# Changes to a minibinder against a RidA family protein

The target was a RidA family protein from Acidobacteriota.

Target sequence: MPPFDGQLERQGAQQRAPWTPGKARVGGPMRSGSLVFVGGIGGWYPDRRPEGPGDARRQLGDALETMKAGLERAGTSMANVLQVQVSLVEPEKNWPAVDEVFRQAFPEPRPTLSCFGTSGFRRGDGQLLQVDCIAAVE

Starting binder sequence: PRRLTLRAPDGSVLVVEFSSENPEFLETVEAVYRRSVARAEGVEGPPLENLGRVRTMVEAAARYLAARDPSARFRIVLTPA

Predicted structure:
Amino acid sequence: MPPFDGQLERQGAQQRAPWTPGKARVGGPMRSGSLVFVGGIGGWYPDRRPEGPGDARRQLGDALETMKAGLERAGTSMANVLQVQVSLVEPEKNWPAVDEVFRQAFPEPRPTLSCFGTSGFRRGDGQLLQVDCIAAVE
Amino acid sequence: PRRLTLRAPDGSVLVVEFSSENPEFLETVEAVYRRSVARAEGVEGPPLENLGRVRTMVEAAARYLAARDPSARFRIVLTPA
Repeated sequence: MPPFDGQLERQGAQQRAPWTPGKARVGGPMRSGSLVFVGGIGGWYPDRRPEGPGDARRQLGDALETMKAGLERAGTSMANVLQVQVSLVEPEKNWPAVDEVFRQAFPEPRPTLSCFGTSGFRRGDGQLLQVDCIAAVE
Repeated sequence: PRRLTLRAPDGSVLVVEFSSENPEFLETVEAVYRRSVARAEGVEGPPLENLGRVRTMVEAAARYLAARDPSARFRIVLTPA
């Protein structure tokens, strides 16, 4: 296998299997050198919030709590976050709530926030967002 | 120097080229790339947006590390279909 010359040919829109309870949960932290990646954090999990998914505000708040715990387990903190990425259903509708919660969670100076539209995460499950981040390790 | 290429079904392409004398830069940029690709595969969305998800994470990592590594060079190009 040739090393590092672009052999990874990935399709960005591969068909995904439907989400199944107990599968595809929050991904654990990955550390490499002085950076930590925490990601694949969904905005809603039925076993965490059986009363229902709530709106984008509640979902991002929950996701950031999970992100904070993951960062701390990896030896860093919310204060060291460099980049936050939100994949968001119906971004023109849901962005204002995401922006507000983000600004409350990250006082100045803030990490970069990127928001990308998505059609969904699971058919009919009510998840509106996924969060990923990169943080530095002191 | 290293080159990573991610091709979307619509013909859009993300190319990440990078080099450094320091193994940490090389290893970390590639690790962030691979992890970001894996996480983008879990999201249903337009192919160009999925490439954008990978691009922004890799760029954030590369910029941070390059600011601390004078030998680091990188170029990240997203070409829409």

All structures and binding outcomes here were computed, and none was checked by experiment.

## Step 1: p.Thr28Trp and p.Ala60Arg

In the binder's first helix, Thr28 hydrogen-bonded to target Ser32 and packed against Ser32 and Leu35. Ala60, in the second helix, rested on target Gln83. Together the changes were predicted to diminish binding greatly, and the starting design remained the reference.

The variant could not be placed on the target with confidence. Either large side chain may have overcrowded a close-fitting spot.

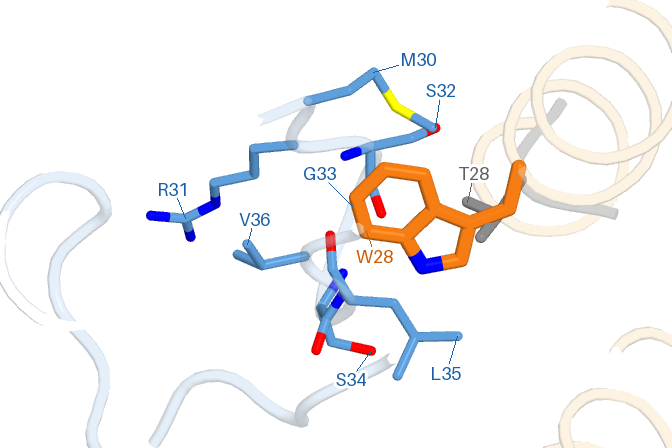
p.Thr28Trp, laid onto the starting pose near target Ser32 and Leu35, with the old side chain gray, the new one orange and target residues blue. Only one of the repeated predictions is pictured each time, with dashes for its possible hydrogen bonds; the discussion ignores those that don't recur across predictions.

## Step 2: p.Arg39His

Binder Arg39, in the first helix, lay against target Phe37, Gly39 and Gly40. Histidine was predicted to boost binding, and this variant became the reference.

The pose shifted. His39 kept that packing and hydrogen-bonded to the target's Gly40 backbone and, through its own backbone, to Gln130. Both it and binder Arg35 now reached target Val26. A shorter side chain probably sat better against this glycine-lined surface.

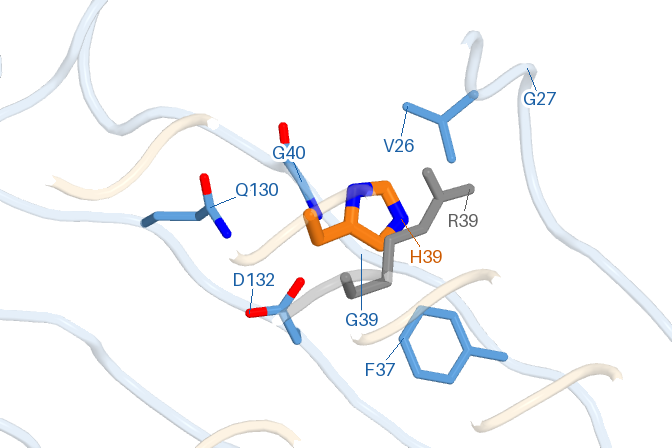
p.Arg39His with target Val26, Phe37, Gly40 and Gln130.

## Step 3: p.Arg2Tyr and p.Glu44Ser

Arg2, in the binder's first strand, had no stable target contact. Glu44, in the loop between the helices, made backbone hydrogen bonds to target Thr118, Ser119 and Gly120, and packed on Gly120 and Phe121. The pair was predicted to diminish binding and was dropped.

Ser44 kept the backbone bonds but lost Phe121, while Tyr2 stayed clear of the target. The lost packing may have mattered, though an effect of Tyr2 on the binder's fold could not be excluded.

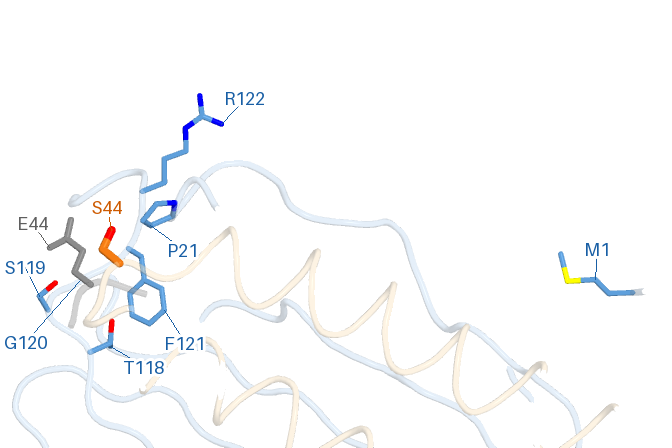
p.Glu44Ser beside target Thr118 through Arg122.

## Step 4: p.Gly42Glu and p.Gly52Leu

Binder Gly42, at the end of the first helix, shared a backbone hydrogen bond with target Arg122. Gly52, in the second helix, only grazed target Phe116. A boost in binding was predicted, and both changes entered the reference.

Glu42 preserved the backbone bond, and Leu52 packed against Phe116. Covering that aromatic ring was a plausible gain, as was steadying the helices by replacing flexible glycines, but neither change was tested alone.

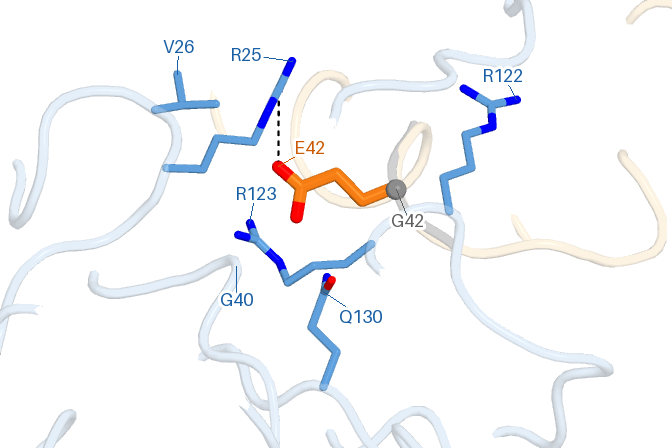
p.Gly42Glu near target Val26, Arg122 and Arg123.

## Step 5: p.Ala38Glu and p.Glu42Gln

In the binder's first helix, Ala38 brushed target Val26, and Glu42 held the backbone bond to Arg122. Predicted binding was essentially unchanged, so the reference stood.

Both new side chains packed on Val26, the Arg122 bond survived, and binder His39 made hydrogen bonds to target Gly40 and Asp132. The extra contacts brought no evident return, and a negative charge at position 42 appeared dispensable.

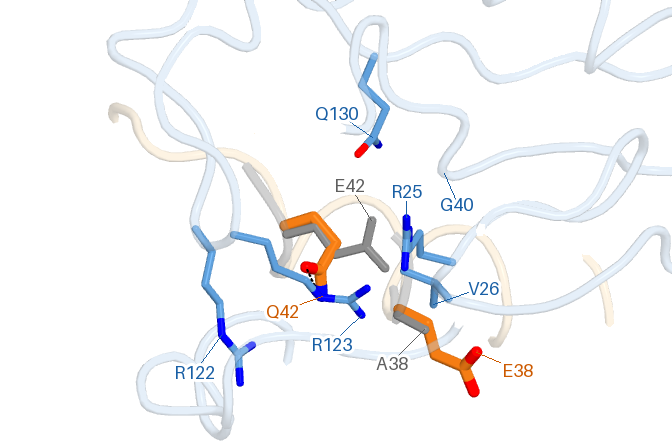
p.Glu42Gln and p.Ala38Glu near target Val26 and Arg122.

## Step 6: p.Arg35Tyr

From the first helix, binder Arg35 packed on target Met30 and Phe37 and hydrogen-bonded to the Gly28 backbone. Tyrosine was predicted to diminish binding and was not kept.

The ring retained the packing but lost the hydrogen bond. Arginine probably suited this site because its aliphatic stem could cover hydrophobic residues while its tip reached a backbone carbonyl.

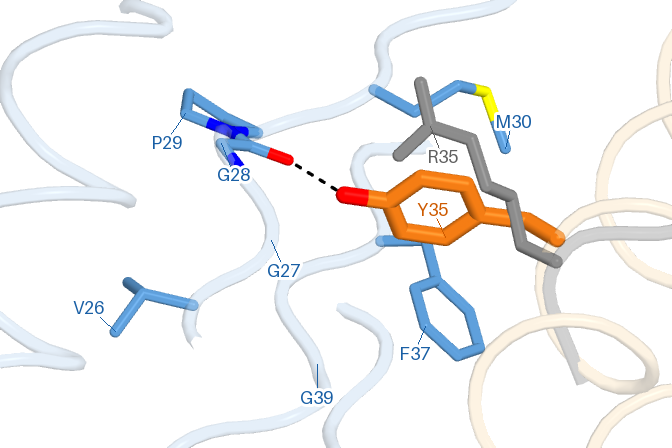
p.Arg35Tyr with target Gly28, Met30 and Phe37.

## Step 7: p.Glu41Asp and p.Asn50Arg

Binder Glu41, late in the first helix, hydrogen-bonded through its backbone to target Arg122, while Asn50, in the second helix, had no lasting target contact. The changes left predicted binding about where it was and were set aside.

Asp41 only skimmed Arg122, Arg50 found no partner, and binder Glu44 lost its bonds to target Ser119. These particular hydrogen bonds seemed expendable.

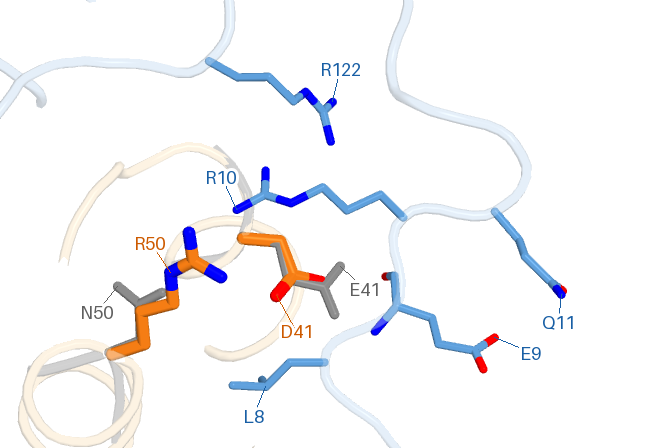
p.Glu41Asp and p.Asn50Arg, with target Arg10 and Arg122 among the residues drawn.

## Step 8: p.Thr5Leu

Thr5, in the binder's first strand, made a backbone hydrogen bond to Phe4 near the target's N-terminus. With leucine, binding was predicted to stay much the same, and the reference was retained.

Leu5 made no consistent target contact, suggesting that the backbone pairing had contributed little.

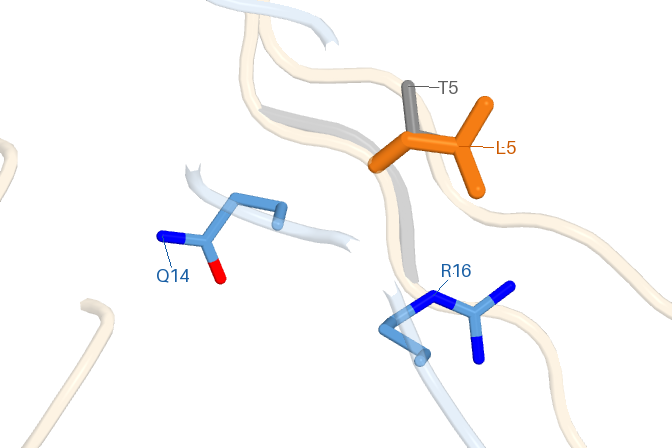
p.Thr5Leu, with the old binder laid onto the new pose, near target Gln14 and Arg16.

## Step 9: p.Glu42Leu and p.Arg53Ser

Binder Glu42 supplied the backbone bond to target Arg122. Arg53, in the second helix, packed on target Gln85 and Phe116 and hydrogen-bonded to Ser87 and the Gly117 backbone. No clear difference in binding was predicted, and neither change was adopted.

Leu42 kept its bond, but Ser53 retained only the Phe116 packing. Binder His39 again bonded to target Gly40 and Asp132. Either gains elsewhere offset the loss, or Arg53 mattered less than its contacts suggested.

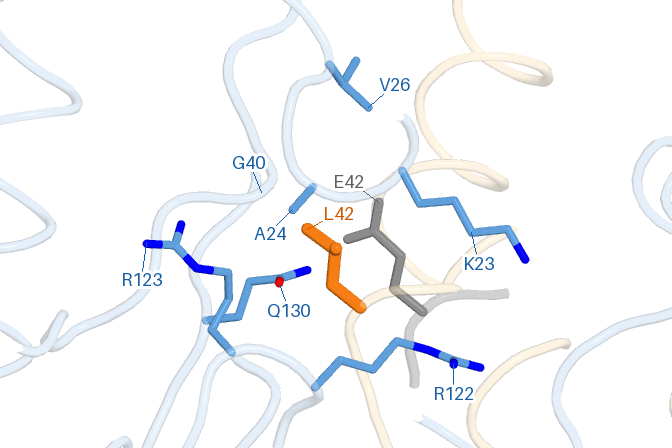
p.Glu42Leu near target Val26 and Arg122.

## Step 10: p.Glu21Arg

Glu21 sat in a binder loop, with no persistent target contact. Reversing its charge was predicted to be roughly neutral for binding, and the reference stayed.

Arg21 did not engage the target either, which probably explained the indifference.

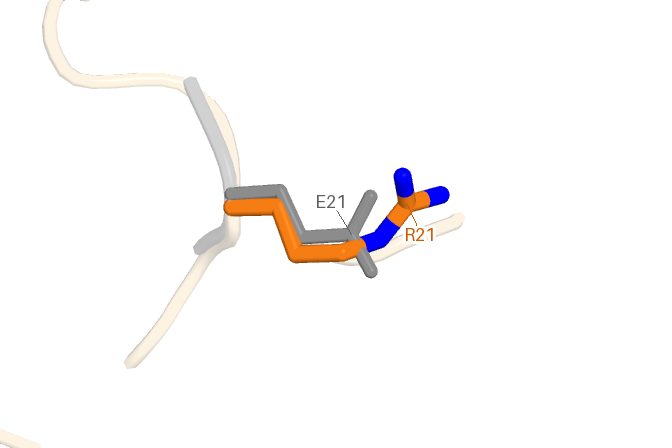
p.Glu21Arg, with no target residue close enough to draw.

## Step 11: p.Glu44Asn and p.Arg53Lys

Binder Glu44 ran along target Thr118 to Phe121, and Arg53 touched Gln85, Ser87, Phe116 and Gly117. This combination was predicted to diminish binding and was discarded.

Asn44 kept the loop contacts and added a hydrogen bond to the Phe121 backbone, while binder Val32 picked up target Ile134. Lys53 lost only the Gly117 bond. That was the visible cost, but an incomplete explanation, since Ser53 had lost it too without a net penalty.

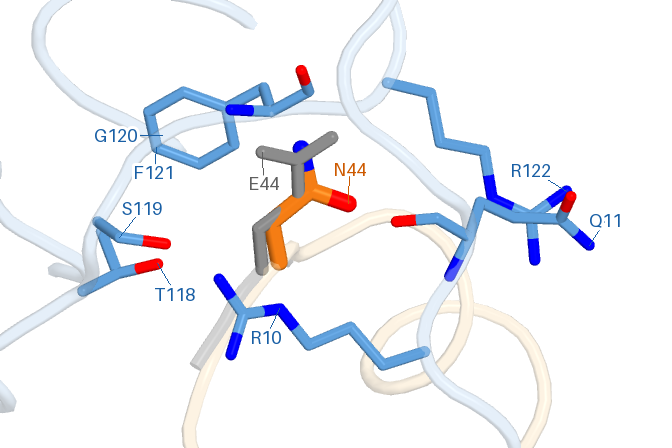
p.Glu44Asn beside target Thr118, Gly120 and Phe121.

## Step 12: p.Pro9Asp and p.Glu44Arg

Pro9, in a binder loop, had no regular target partner, whereas Glu44 held the target's Thr118 to Phe121 segment. Predicted binding hardly moved, leaving the reference in place.

Asp9 made no stable contact. Arg44 preserved the existing contacts and added a bond to the Phe121 backbone. The opposite charge was probably tolerated because the hydrogen bonding here relied mainly on the binder's backbone.

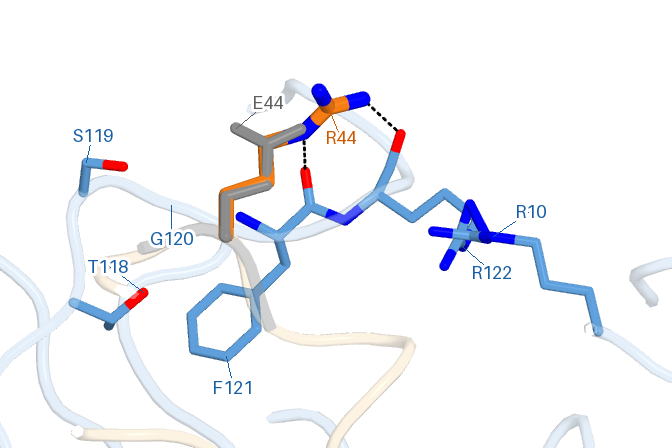
p.Glu44Arg near target Ser119, Gly120 and Phe121.

## Step 13: p.Leu51Phe

Leu51, in the binder's second helix, did not reliably touch the target. Phenylalanine was predicted to have little effect on binding and was not carried forward.

The ring found no stable partner. Binder Glu44 lost its bonds to target Ser119, again at no apparent cost.

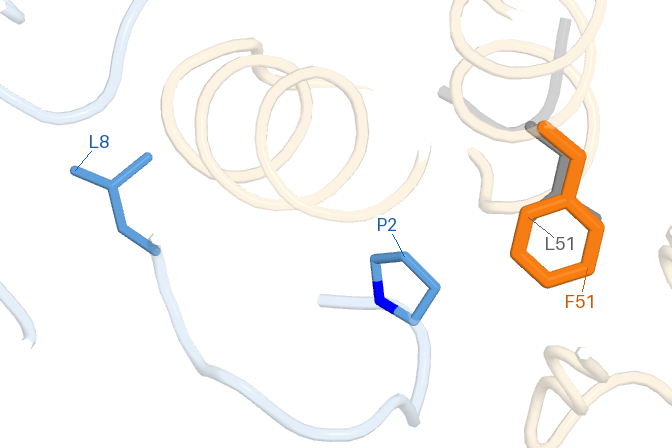
p.Leu51Phe with target Pro2 and Leu8.

## Step 14: p.Arg35Phe and p.Thr56Tyr

Binder Arg35 bridged target Gly28, Met30 and Phe37. Thr56, in the second helix, lightly touched target Gln83, Gln85, Ser114 and Phe116. The two aromatic replacements were predicted to diminish binding sharply, and the reference held.

Like tyrosine before it, Phe35 kept the packing but lost the Gly28 bond. Tyr56 packed on Phe116, and its bulk may have added to the penalty, although the two effects could not be separated.

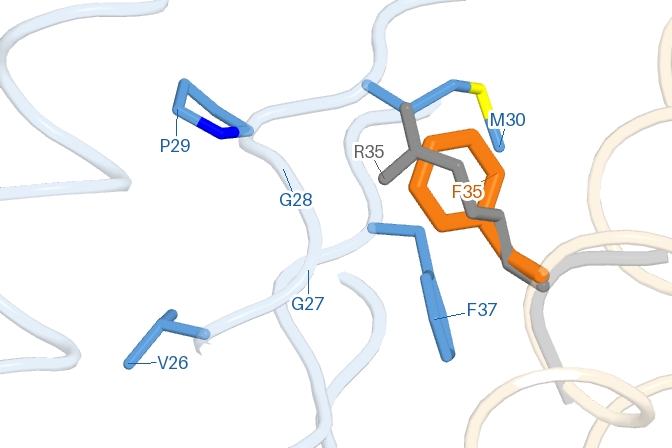
p.Arg35Phe against target Gly28, Met30 and Phe37.

## Step 15: p.Arg7Glu and p.Arg53Lys

Arg7, in the binder's first strand, made glancing contact with target Gly6, Gln7 and Leu8, while Arg53 lay among Gln85, Ser87, Phe116 and Gly117. Diminished binding was predicted, so both changes were left behind.

The pose shifted, Glu7 had no stable contact, and Lys53 again missed Gly117. Two setbacks involving lysine cast suspicion on it, but each included a second change.

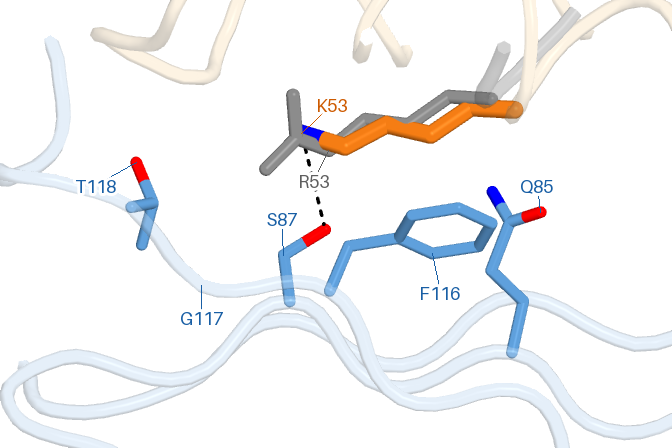
p.Arg53Lys with target Gln85, Ser87, Phe116 and Gly117.

## Step 16: p.Glu41Asp

Binder Glu41, whose backbone bonded to target Arg122, was now shortened on its own. Binding was predicted to be about the same, and the reference kept glutamate.

Asp41 merely brushed target Leu8, Glu9, Arg10 and Arg122. As in step 7, the lost bond appeared to matter little.

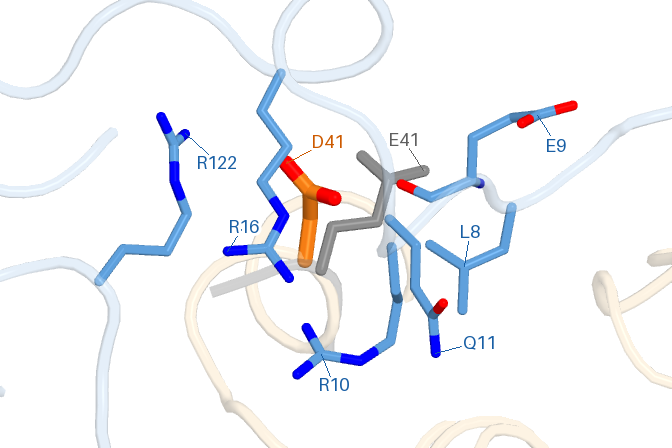
p.Glu41Asp near target Leu8, Glu9, Arg10 and Arg122.

## Step 17: p.His39Ser and p.Thr56Val

Binder His39 packed on target Val26, Phe37, Gly39 and Gly40, with a backbone bond to Gln130. Thr56 made only light contacts around target Phe116. These changes were predicted to boost binding, and the variant became the reference.

Ser39 gave up the packing but kept the backbone bond, and its side chain hydrogen-bonded to Gln130, Asp132 and the Gly40 backbone. Val56 packed on Phe116. A small hydroxyl in a polar niche and a compact hydrophobe against an aromatic ring were both plausible gains, but neither was isolated.

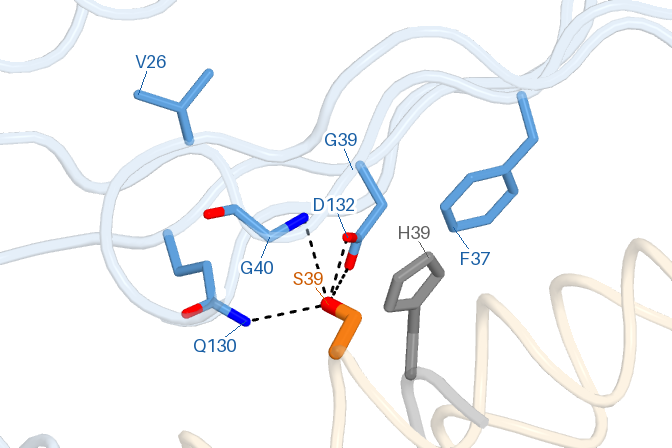
p.His39Ser with target Gly40, Gln130 and Asp132.

## The resulting design

The best design came from step 17 and carried p.Arg39Ser, p.Gly42Glu, p.Gly52Leu and p.Thr56Val relative to the start. Together these were predicted to boost binding greatly, and the interface was modelled with confidence.

Final binder sequence: PRRLTLRAPDGSVLVVEFSSENPEFLETVEAVYRRSVASAEEVEGPPLENLLRVRVMVEAAARYLAARDPSARFRIVLTPA

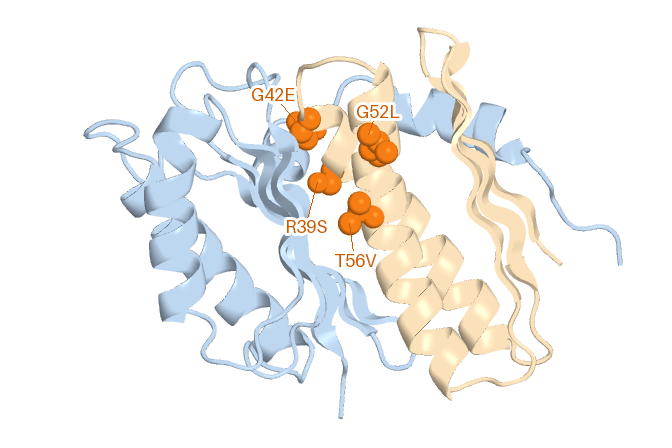
The final complex, with the target pale blue, the binder pale orange and side chains that differ from the start as orange spheres.

## What the predictions favored

On the binder's first helix, the predictions favored arginine at 35, covering target Met30 and Phe37 while bonding to Gly28. At 39 they favored a shorter polar residue near target Gly40, Gln130 and Asp132. Positions 42 and 44 held the target's Thr118 to Arg122 loop largely through backbone bonds and accepted differently charged side chains.

On the second helix, the preferred design placed aliphatic Leu52 and Val56 against target Phe116 and retained Arg53, although serine was tolerated there in one pairing. Binder Thr28 and Ala60 fitted against target Ser32 and Gln83, respectively. Binder Glu24, Ala31, Val43, Met57, Tyr64 and Leu65 also carried the interface, with Met57 reaching target Phe37 and Ile134, but they were never varied.

The clearest thing to avoid was an aromatic ring at binder position 35. Bulky residues at 28, 56 and 60, lysine at 53 and serine at 44 were also suspect, on the evidence of paired changes only. Changes away from the interface offered no predicted gain.